# Editing a minibinder against ApaG, side chain by side chain

Our target was the Co2+/Mg2+ efflux protein ApaG from Planctomycetota: MQSSPPASSRRPACRGSESTSNGFRIAVFPTYLPDHSDPEARQFIFGYRIRIANESQITAQLLLRHWTIVDAHGRGNEVQGEGVVGQQPILRPGQSFEYSSFCPLPTAWGTMEGHYVFQREGDESIFEVPIARFYLVAPTETN

The starting design was this 65-residue minibinder: MSREQQLKILESIGKDLLEEVKKKYPNSPKKIEKFVKNFEKQVEKFKKTEGDAHDIVLVLPVEDQ

Backbone model:
């Protein structure tokens, strides 16, 4: 049964994403970090955990990541960097890699999406693996 | 948000994560050391580059839980 999750349920919360491309599965688990945030100063800090799973039969090296980050006013920011952790992990068939990072926003919600750039072992061909849009949502200040 | 504020937030989050790692793996000094080394590298990278906090990645010691 499919449901249409509302963007603002009874208690609004971050919404993760998951997608697979070229046999690589990207799952993202965002969360709001209230202990690190200051809504009165318009500082909303979100953590996100990402699992990258190589479900293909090839070995590839993660070279680059690219993010598009959009706040609630539609203001975008783009981030590009080498790999994750400043490293370029090599993922063999069946291997997974997990990491966490954080995203400050000046608004109580926004989105992130992007892609990783991988290089196939052997022929060194390049391919992109999308990171499906996920949602960073701070709940309303509760009672 | 200024870079000075971002650095303070990075250090605070890193301290909180270190406490979590120590609690999860109290008998695993190599996992704790790996996290600390990564965290120190990320702080140094942030201080030396013009990148935003979005470039910071804190690798957790558990690859399969």
């Amino acid at each position: 049964m499919q449901s249409s999750p509302p963007a603002s349920s009874r208690r609004p919360a971050c919404r993760g994403s998951e997608s697979t491309s070229n046999g690589f599965r990207i799952a993202v688990f965002p969360t709001y970090l209230p202990d690190h945030s200051d809504p009165e100063a318009r500082q909303f800090i979100f953590g996100y955990r990402i699992r990258i799973a190589n479900e293909s039969q090839i070995t590839a090296q993660l070279l680059l990541r690219h993010w598009t980050i959009v706040d609630a006013h539609g203001r975008g920011n783009e981030v590009q960097g080498e790999g994750v952790v400043g490293q370029q992990p090599i993922l063999r068939p069946g291997q997974s890699f997990e990491y966490s990072s954080f995203c400050p926003l000046p608004t109580a919600w926004g989105t992130m999406e992007g892609h990783y750039v991988f290089q196939r072992e052997g022929d060194e061909s390049i391919f992109e693996v999308p990171i499906a849009r996920f949602y960073l949502v701070a709940p309303t200040e509760t009672n | 948000m200024s870079r000075e504020q971002q650095l303070k937030i990075l250090e605070s989050i890193g301290k909180d994560l270190l406490e979590e790692v120590k609690k999860k793996y109290p008998n695993s000094p190599k996992k704790i050391e790996k996290f600390v080394k990564n965290f120190e590298k990320q702080v140094e990278k942030f201080k030396k580059t013009e990148g935003d906090a979005h470039d910071i990645v804190l690798v957790l010691p558990v690859e399969d839980q």

Let's begin with the site, which lay mostly on the target's beta strands. A binder loop, from Ala53 to Leu60, ran alongside the target strand carrying Phe97 to Pro104, making backbone hydrogen bonds to it and reaching toward its neighbours. The binder's first helix lay against target His36, Ile45 and Phe102.

Every structure and outcome here came from computation, and none was checked at the bench. Each mutant was made from, and compared with, the best design so far, which I'll call the template.

## Isoleucine 13 to asparagine and isoleucine 56 to valine

The first mutant combined isoleucine 13 to asparagine with isoleucine 56 to valine, and predicted binding was about the same. In the first helix, Ile13 had rested against target Phe102, whereas the polar Asn13 only grazed target Ser100. In the loop, Val56 also lost contact with Phe102 but kept the backbone hydrogen bond to target Ser101. Binder His54 gained a hydrogen bond to target Tyr48, which may have offset the lost packing. The template stayed as it was.

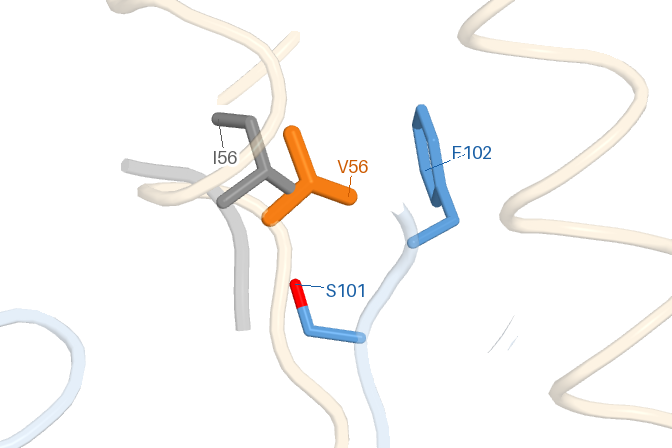
Isoleucine 56 to valine beside target Ser101 and Phe102, with the old side chain in gray, the new one in orange and target residues in blue. In every panel, a dashed line is a polar contact in that particular model; only those that persist from model to model count as bonds in the text.

## Leucine 60 to aspartate

Changing leucine 60 to aspartate gave a poorer predicted binder. This loop leucine had leaned on target Arg49, so you might have expected aspartate to form a salt bridge. But the mutant could not be placed reliably on the target, and it was dropped. Arginine has a long hydrocarbon stem as well as a charge, and perhaps leucine made better use of that stem.

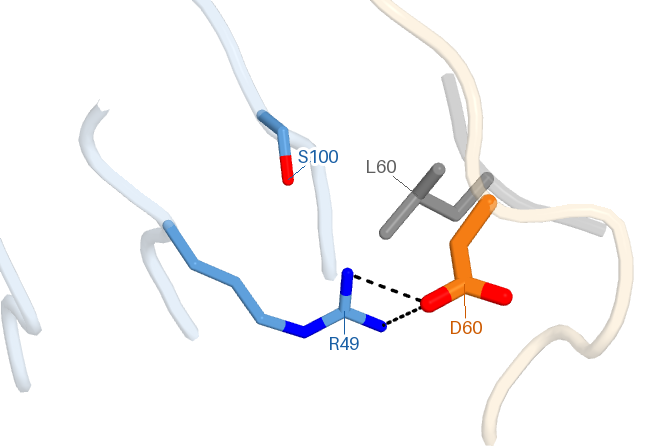
Leucine 60 to aspartate, with target Arg49 and Ser100.

## Leucine 58 to phenylalanine

The edit of leucine 58 to phenylalanine left the modelled interaction essentially unchanged. Both residues made the same main-chain hydrogen bond with target Ser100, a bond that needs no particular side chain. Elsewhere, binder Leu17, Gln42 and Leu60 gained packing against target Ser100, Val85 and Tyr99, respectively. Those contacts brought no clear benefit, and the template kept its leucine.

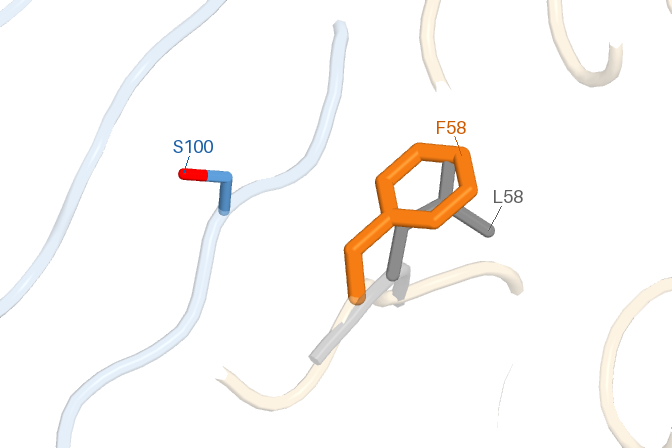
Leucine 58 to phenylalanine, next to target Ser100.

## Histidine 54 to alanine

Histidine 54 to alanine was predicted to diminish binding. From the binder's loop, the histidine had nestled among target Ile69, Val79 and Cys103. With alanine, no dependable bound arrangement emerged, plausibly because a methyl group could not fill the space left by the ring. The histidine stayed.

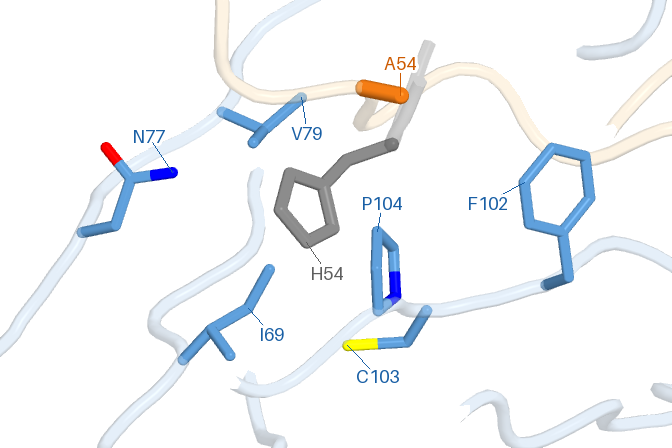
Histidine 54 to alanine, with the mutant laid onto the template's pose near target Ile69, Val79 and Cys103.

## Glutamine 42 to serine and valine 57 to isoleucine

With glutamine 42 to serine and valine 57 to isoleucine together, predicted binding was stronger. In the second helix, Gln42 had only brushed target Val85 and Gly86, and Ser42 made no lasting contact. In the loop, Ile57 sat where valine had, against target Val84, Val85 and Tyr99, while binder Lys45 gained packing against Val85.

Isoleucine keeps valine's branched shape and adds a carbon, so it may have filled that hydrophobic patch more snugly. Neither edit was tried alone, however, so we cannot divide the credit. Both went into the new template.

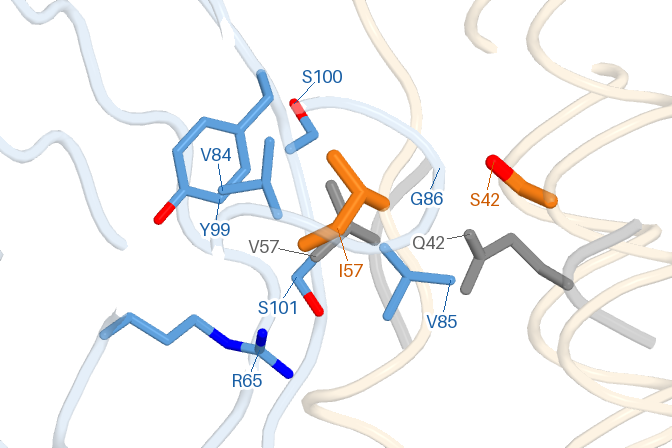
Valine 57 to isoleucine and glutamine 42 to serine, with target Val84, Val85, Gly86 and Tyr99.

## Isoleucine 56 to methionine and leucine 58 to phenylalanine

Pairing isoleucine 56 to methionine with leucine 58 to phenylalanine had a negative predicted effect. Binder Ile56 had touched target Phe102 and hydrogen-bonded through its backbone to target Ser101, while Leu58 had paired with target Ser100. The mutant's position was too uncertain to assign contacts. Flexible methionine may have supported the extended loop less well than isoleucine, though either edit could have contributed. Neither was kept.

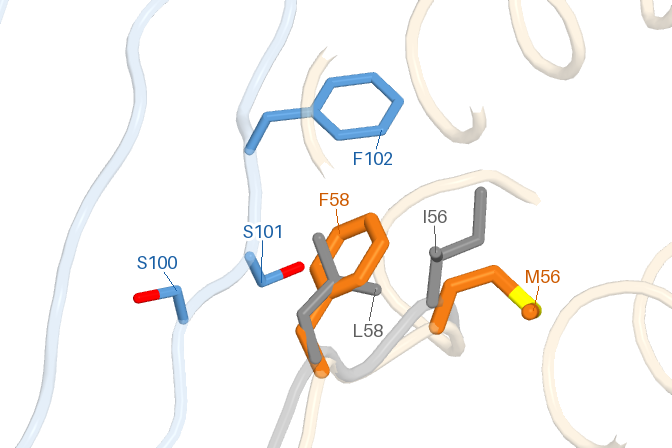
Isoleucine 56 to methionine and leucine 58 to phenylalanine, along target Ser100, Ser101 and Phe102.

## Glutamate 20 to arginine and leucine 58 to phenylalanine

When glutamate 20 to arginine accompanied leucine 58 to phenylalanine, the modelled interaction got weaker. In the template, Glu20 of the first helix formed a salt bridge with target Arg49, and Leu58 bonded to the backbone of target Ser100. The mutant had no convincing placement and was set aside. Repulsion between the arginines was a reasonable suspect, but the charge reversal was never tested alone.

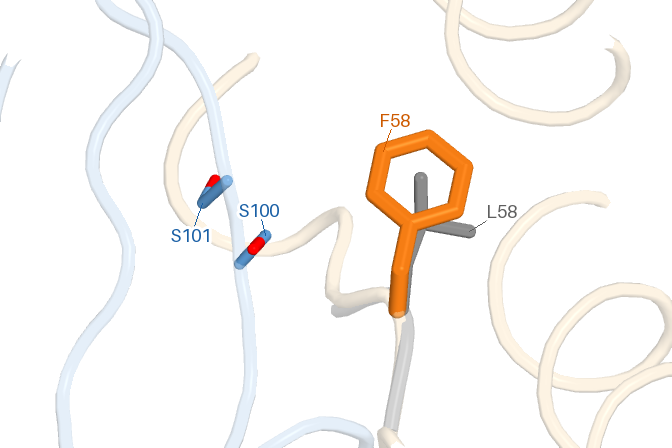
Leucine 58 to phenylalanine, with target Ser100 and Ser101.

## Leucine 58 to methionine and valine 59 to methionine

The mutant carrying leucine 58 to methionine and valine 59 to methionine was a far poorer predicted binder. Binder Leu58 had paired with the backbone of target Ser100, and Val59 had lain against target Gln87 and Phe97. Neither methionine could be located with confidence. Valine favors an extended backbone, so long, flexible side chains here may have unsettled the strand pairing. The template was retained.

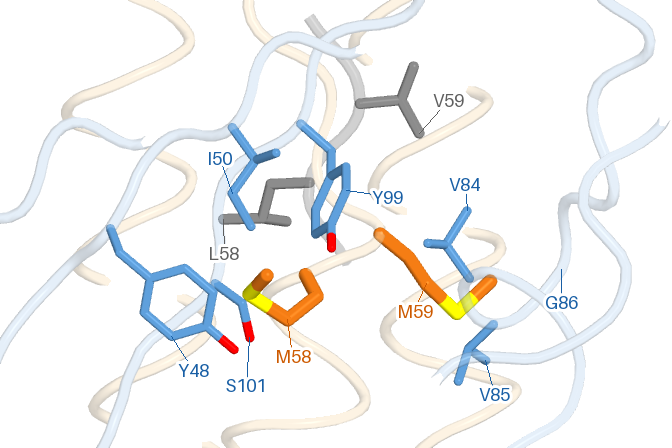
Leucine 58 to methionine and valine 59 to methionine, with the mutant laid onto the template's pose near target Val84, Val85, Tyr99 and Ser101.

## Histidine 54 to isoleucine

Predicted binding was weaker after the edit of histidine 54 to isoleucine. In this template, His54 was surrounded by target Tyr48, Ile69, Val79, Cys103 and Met112. It hydrogen-bonded to Tyr48 and, through its backbone, to target Arg65. The mutant yielded no trustworthy complex and was discarded. Isoleucine might seem suited to so greasy a pocket, but it offered neither a flat ring nor a hydrogen-bonding side chain, which may have been what mattered.

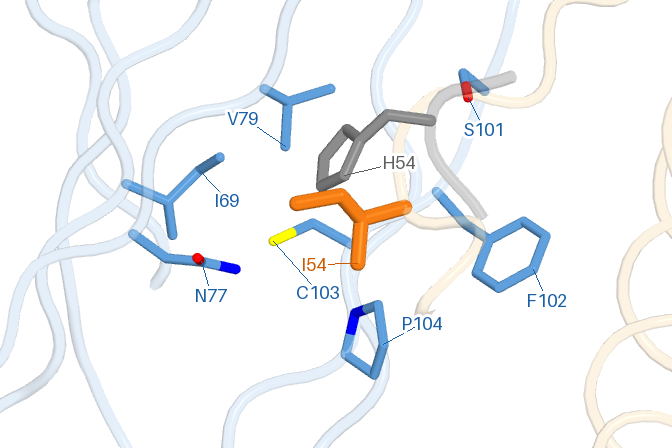
Histidine 54 to isoleucine, with target Ile69, Asn77, Val79 and Cys103.

## Leucine 10 to alanine

Leucine 10 to alanine was predicted to boost binding greatly. In the first helix, Leu10 had scarcely reached target Phe102, yet the smaller Ala10 packed against it. In the loop, binder Leu58 gained packing with target Ser100, and Leu60 with target Tyr99.

How could removing atoms add contact? One reading is that leucine's bulk had kept the helix and loop from settling onto the target together. This mutant became the template.

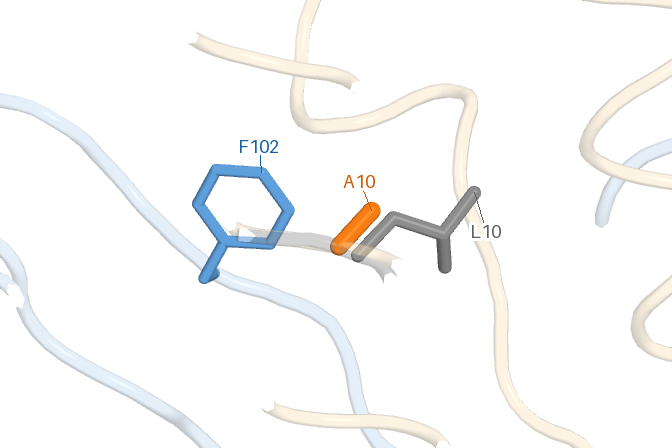
Leucine 10 to alanine, beside target Phe102.

## Lysine 45 to tyrosine

For lysine 45 to tyrosine, the predicted effect was neutral. From the second helix, Lys45 had rested on target Val85, and the tyrosine covered both Val85 and Gly86. Meanwhile, binder Asn38 lost its hydrogen bond to target Gln87. Gain and loss may have cancelled, and the lysine stayed.

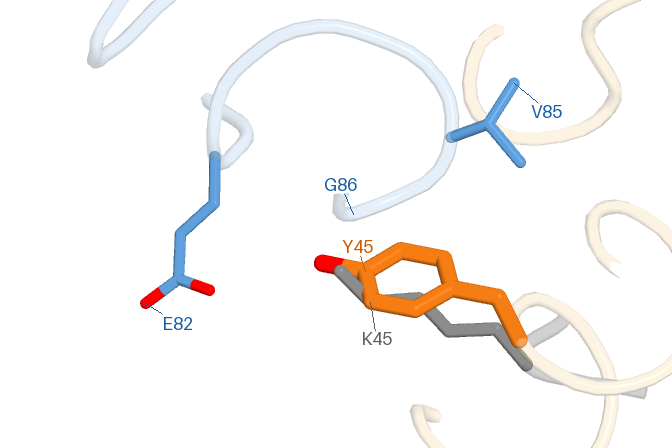
Lysine 45 to tyrosine, with target Glu82, Val85 and Gly86.

## Leucine 58 to phenylalanine

On the template containing Ala10, leucine 58 to phenylalanine gave a better predicted binder. Phe58 kept leucine's backbone bond and packing with target Ser100, and extended the packing to target Ser101. The edit was carried forward even though binder Glu20 lost its salt bridge with target Arg49.

Remember that this same edit made no difference in the starting design. The intervening edits may have positioned the loop so that a broad ring could lie over those small serines.

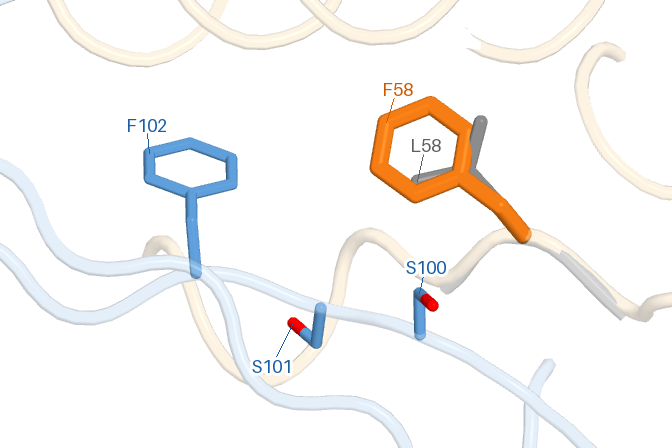
Leucine 58 to phenylalanine, with target Ser100, Ser101 and Phe102.

## Aspartate 55 to leucine

The modelled interaction weakened with aspartate 55 to leucine. The loop aspartate had formed a salt bridge with target Arg65, whereas leucine merely skimmed target Arg65, Gln80 and Gly81. A backbone hydrogen bond to target Ser101 passed from binder Ala53 to His54, and binder Asp16 gained a hydrogen bond to target His36. Apparently these did not make up for the lost charge pair, and the template kept Asp55.

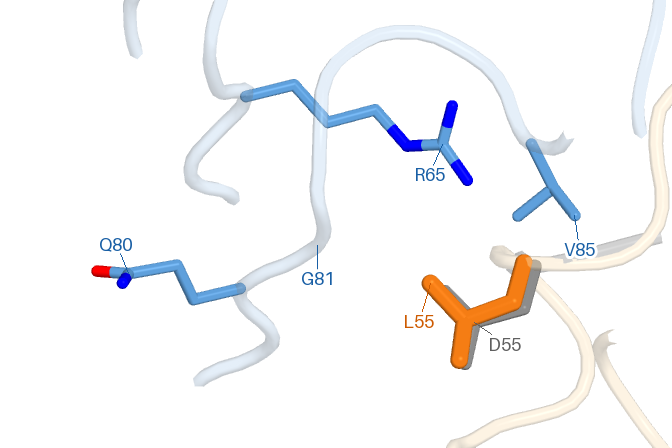
Aspartate 55 to leucine, with target Arg65, Gln80 and Gly81.

## Alanine 53 to methionine and histidine 54 to isoleucine

Together, alanine 53 to methionine and histidine 54 to isoleucine were predicted to diminish binding. Binder Ala53 had fitted against target Phe102 and Pro104, with a backbone hydrogen bond to Ser101, but Met53 held no consistent contact. Ile54 lost histidine's pocket contacts and hydrogen bonds, only grazing target Arg65 and Val79. Methionine may have been too large, although the isoleucine edit had already done harm alone on an earlier template. Both edits were dropped.

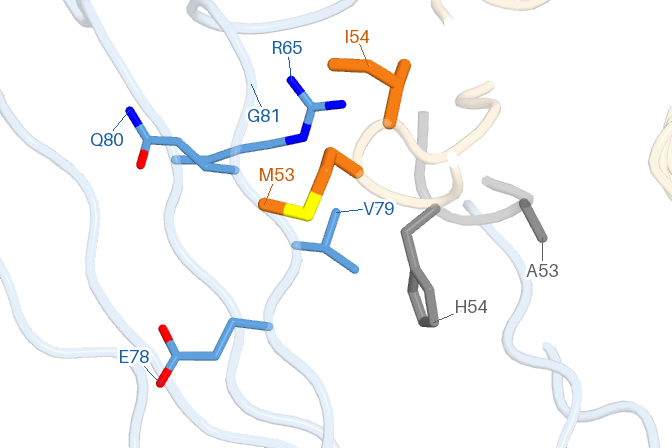
Alanine 53 to methionine and histidine 54 to isoleucine, with the template laid onto the mutant's pose near target Arg65, Val79 and Gln80.

## Histidine 54 to alanine

Made on the current template, histidine 54 to alanine had a negative predicted effect. Ala54 kept the backbone hydrogen bond to target Arg65, but lost the bond to target Tyr48 and all the pocket packing. Binder Gln65 also let go of target Gln95 and Ser96, while binder Asp16 gained a hydrogen bond to target His36. With the backbone bond intact, the missing ring was the likeliest cause, and His54 remained.

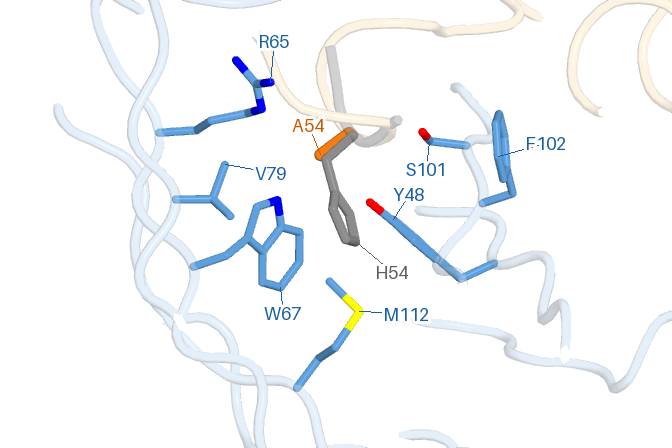
Histidine 54 to alanine, with target Tyr48, Arg65, Val79 and Met112.

## Leucine 17 to asparagine and valine 59 to leucine

Combining leucine 17 to asparagine with valine 59 to leucine made predicted binding weaker. Binder position 17, in the first helix, had only glancing contact with target Ser100 before and after. Leu59 kept valine's contact with target Phe97 and added target Val85, and binder Asp16 gained a hydrogen bond to target His36. These contacts did not explain the decline, and the mutant was not kept.

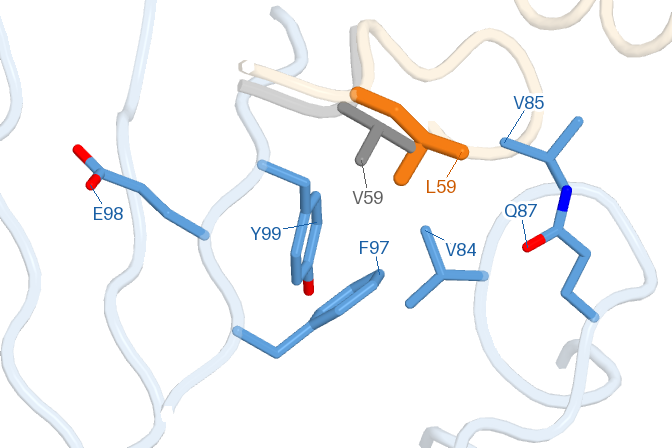
Valine 59 to leucine, with target Val85, Gln87 and Phe97.

## The final design

The best design carried leucine 10 to alanine, glutamine 42 to serine, valine 57 to isoleucine and leucine 58 to phenylalanine. It was a far better predicted binder than the start, with a confidently modelled interface.

Here is its sequence: MSREQQLKIAESIGKDLLEEVKKKYPNSPKKIEKFVKNFEKSVEKFKKTEGDAHDIIFVLPVEDQ

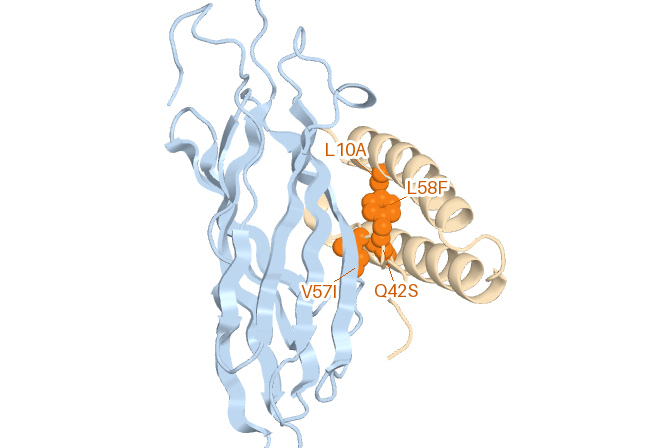
The whole final complex, with the target in pale blue, the binder in pale orange and the side chains that differ from the start as orange spheres.

## What this target wants from a binder

So what should you take away? The predictions favored an extended binder loop whose backbone bonded to target Glu98, Ser100 and Ser101. Along that loop, they favored histidine at 54 for the pocket by target Tyr48, and aspartate at 55 for target Arg65. Hydrophobic residues followed: isoleucine at 57 against target Val84, Val85 and Tyr99, phenylalanine at 58 over the serines, valine at 59 on target Phe97, and leucine at 60 against target Arg49. In the first helix, they favored a small alanine at 10, joining binder Ile9 and Ile13 around target Phe102.

They argued against swapping the histidine for an aliphatic residue, removing the charge at 55 or putting aspartate at 60. Methionines in the loop and arginine at 20 also fared poorly, though only ever in paired edits. And as position 58 showed, a side chain's predicted value depended on the template around it.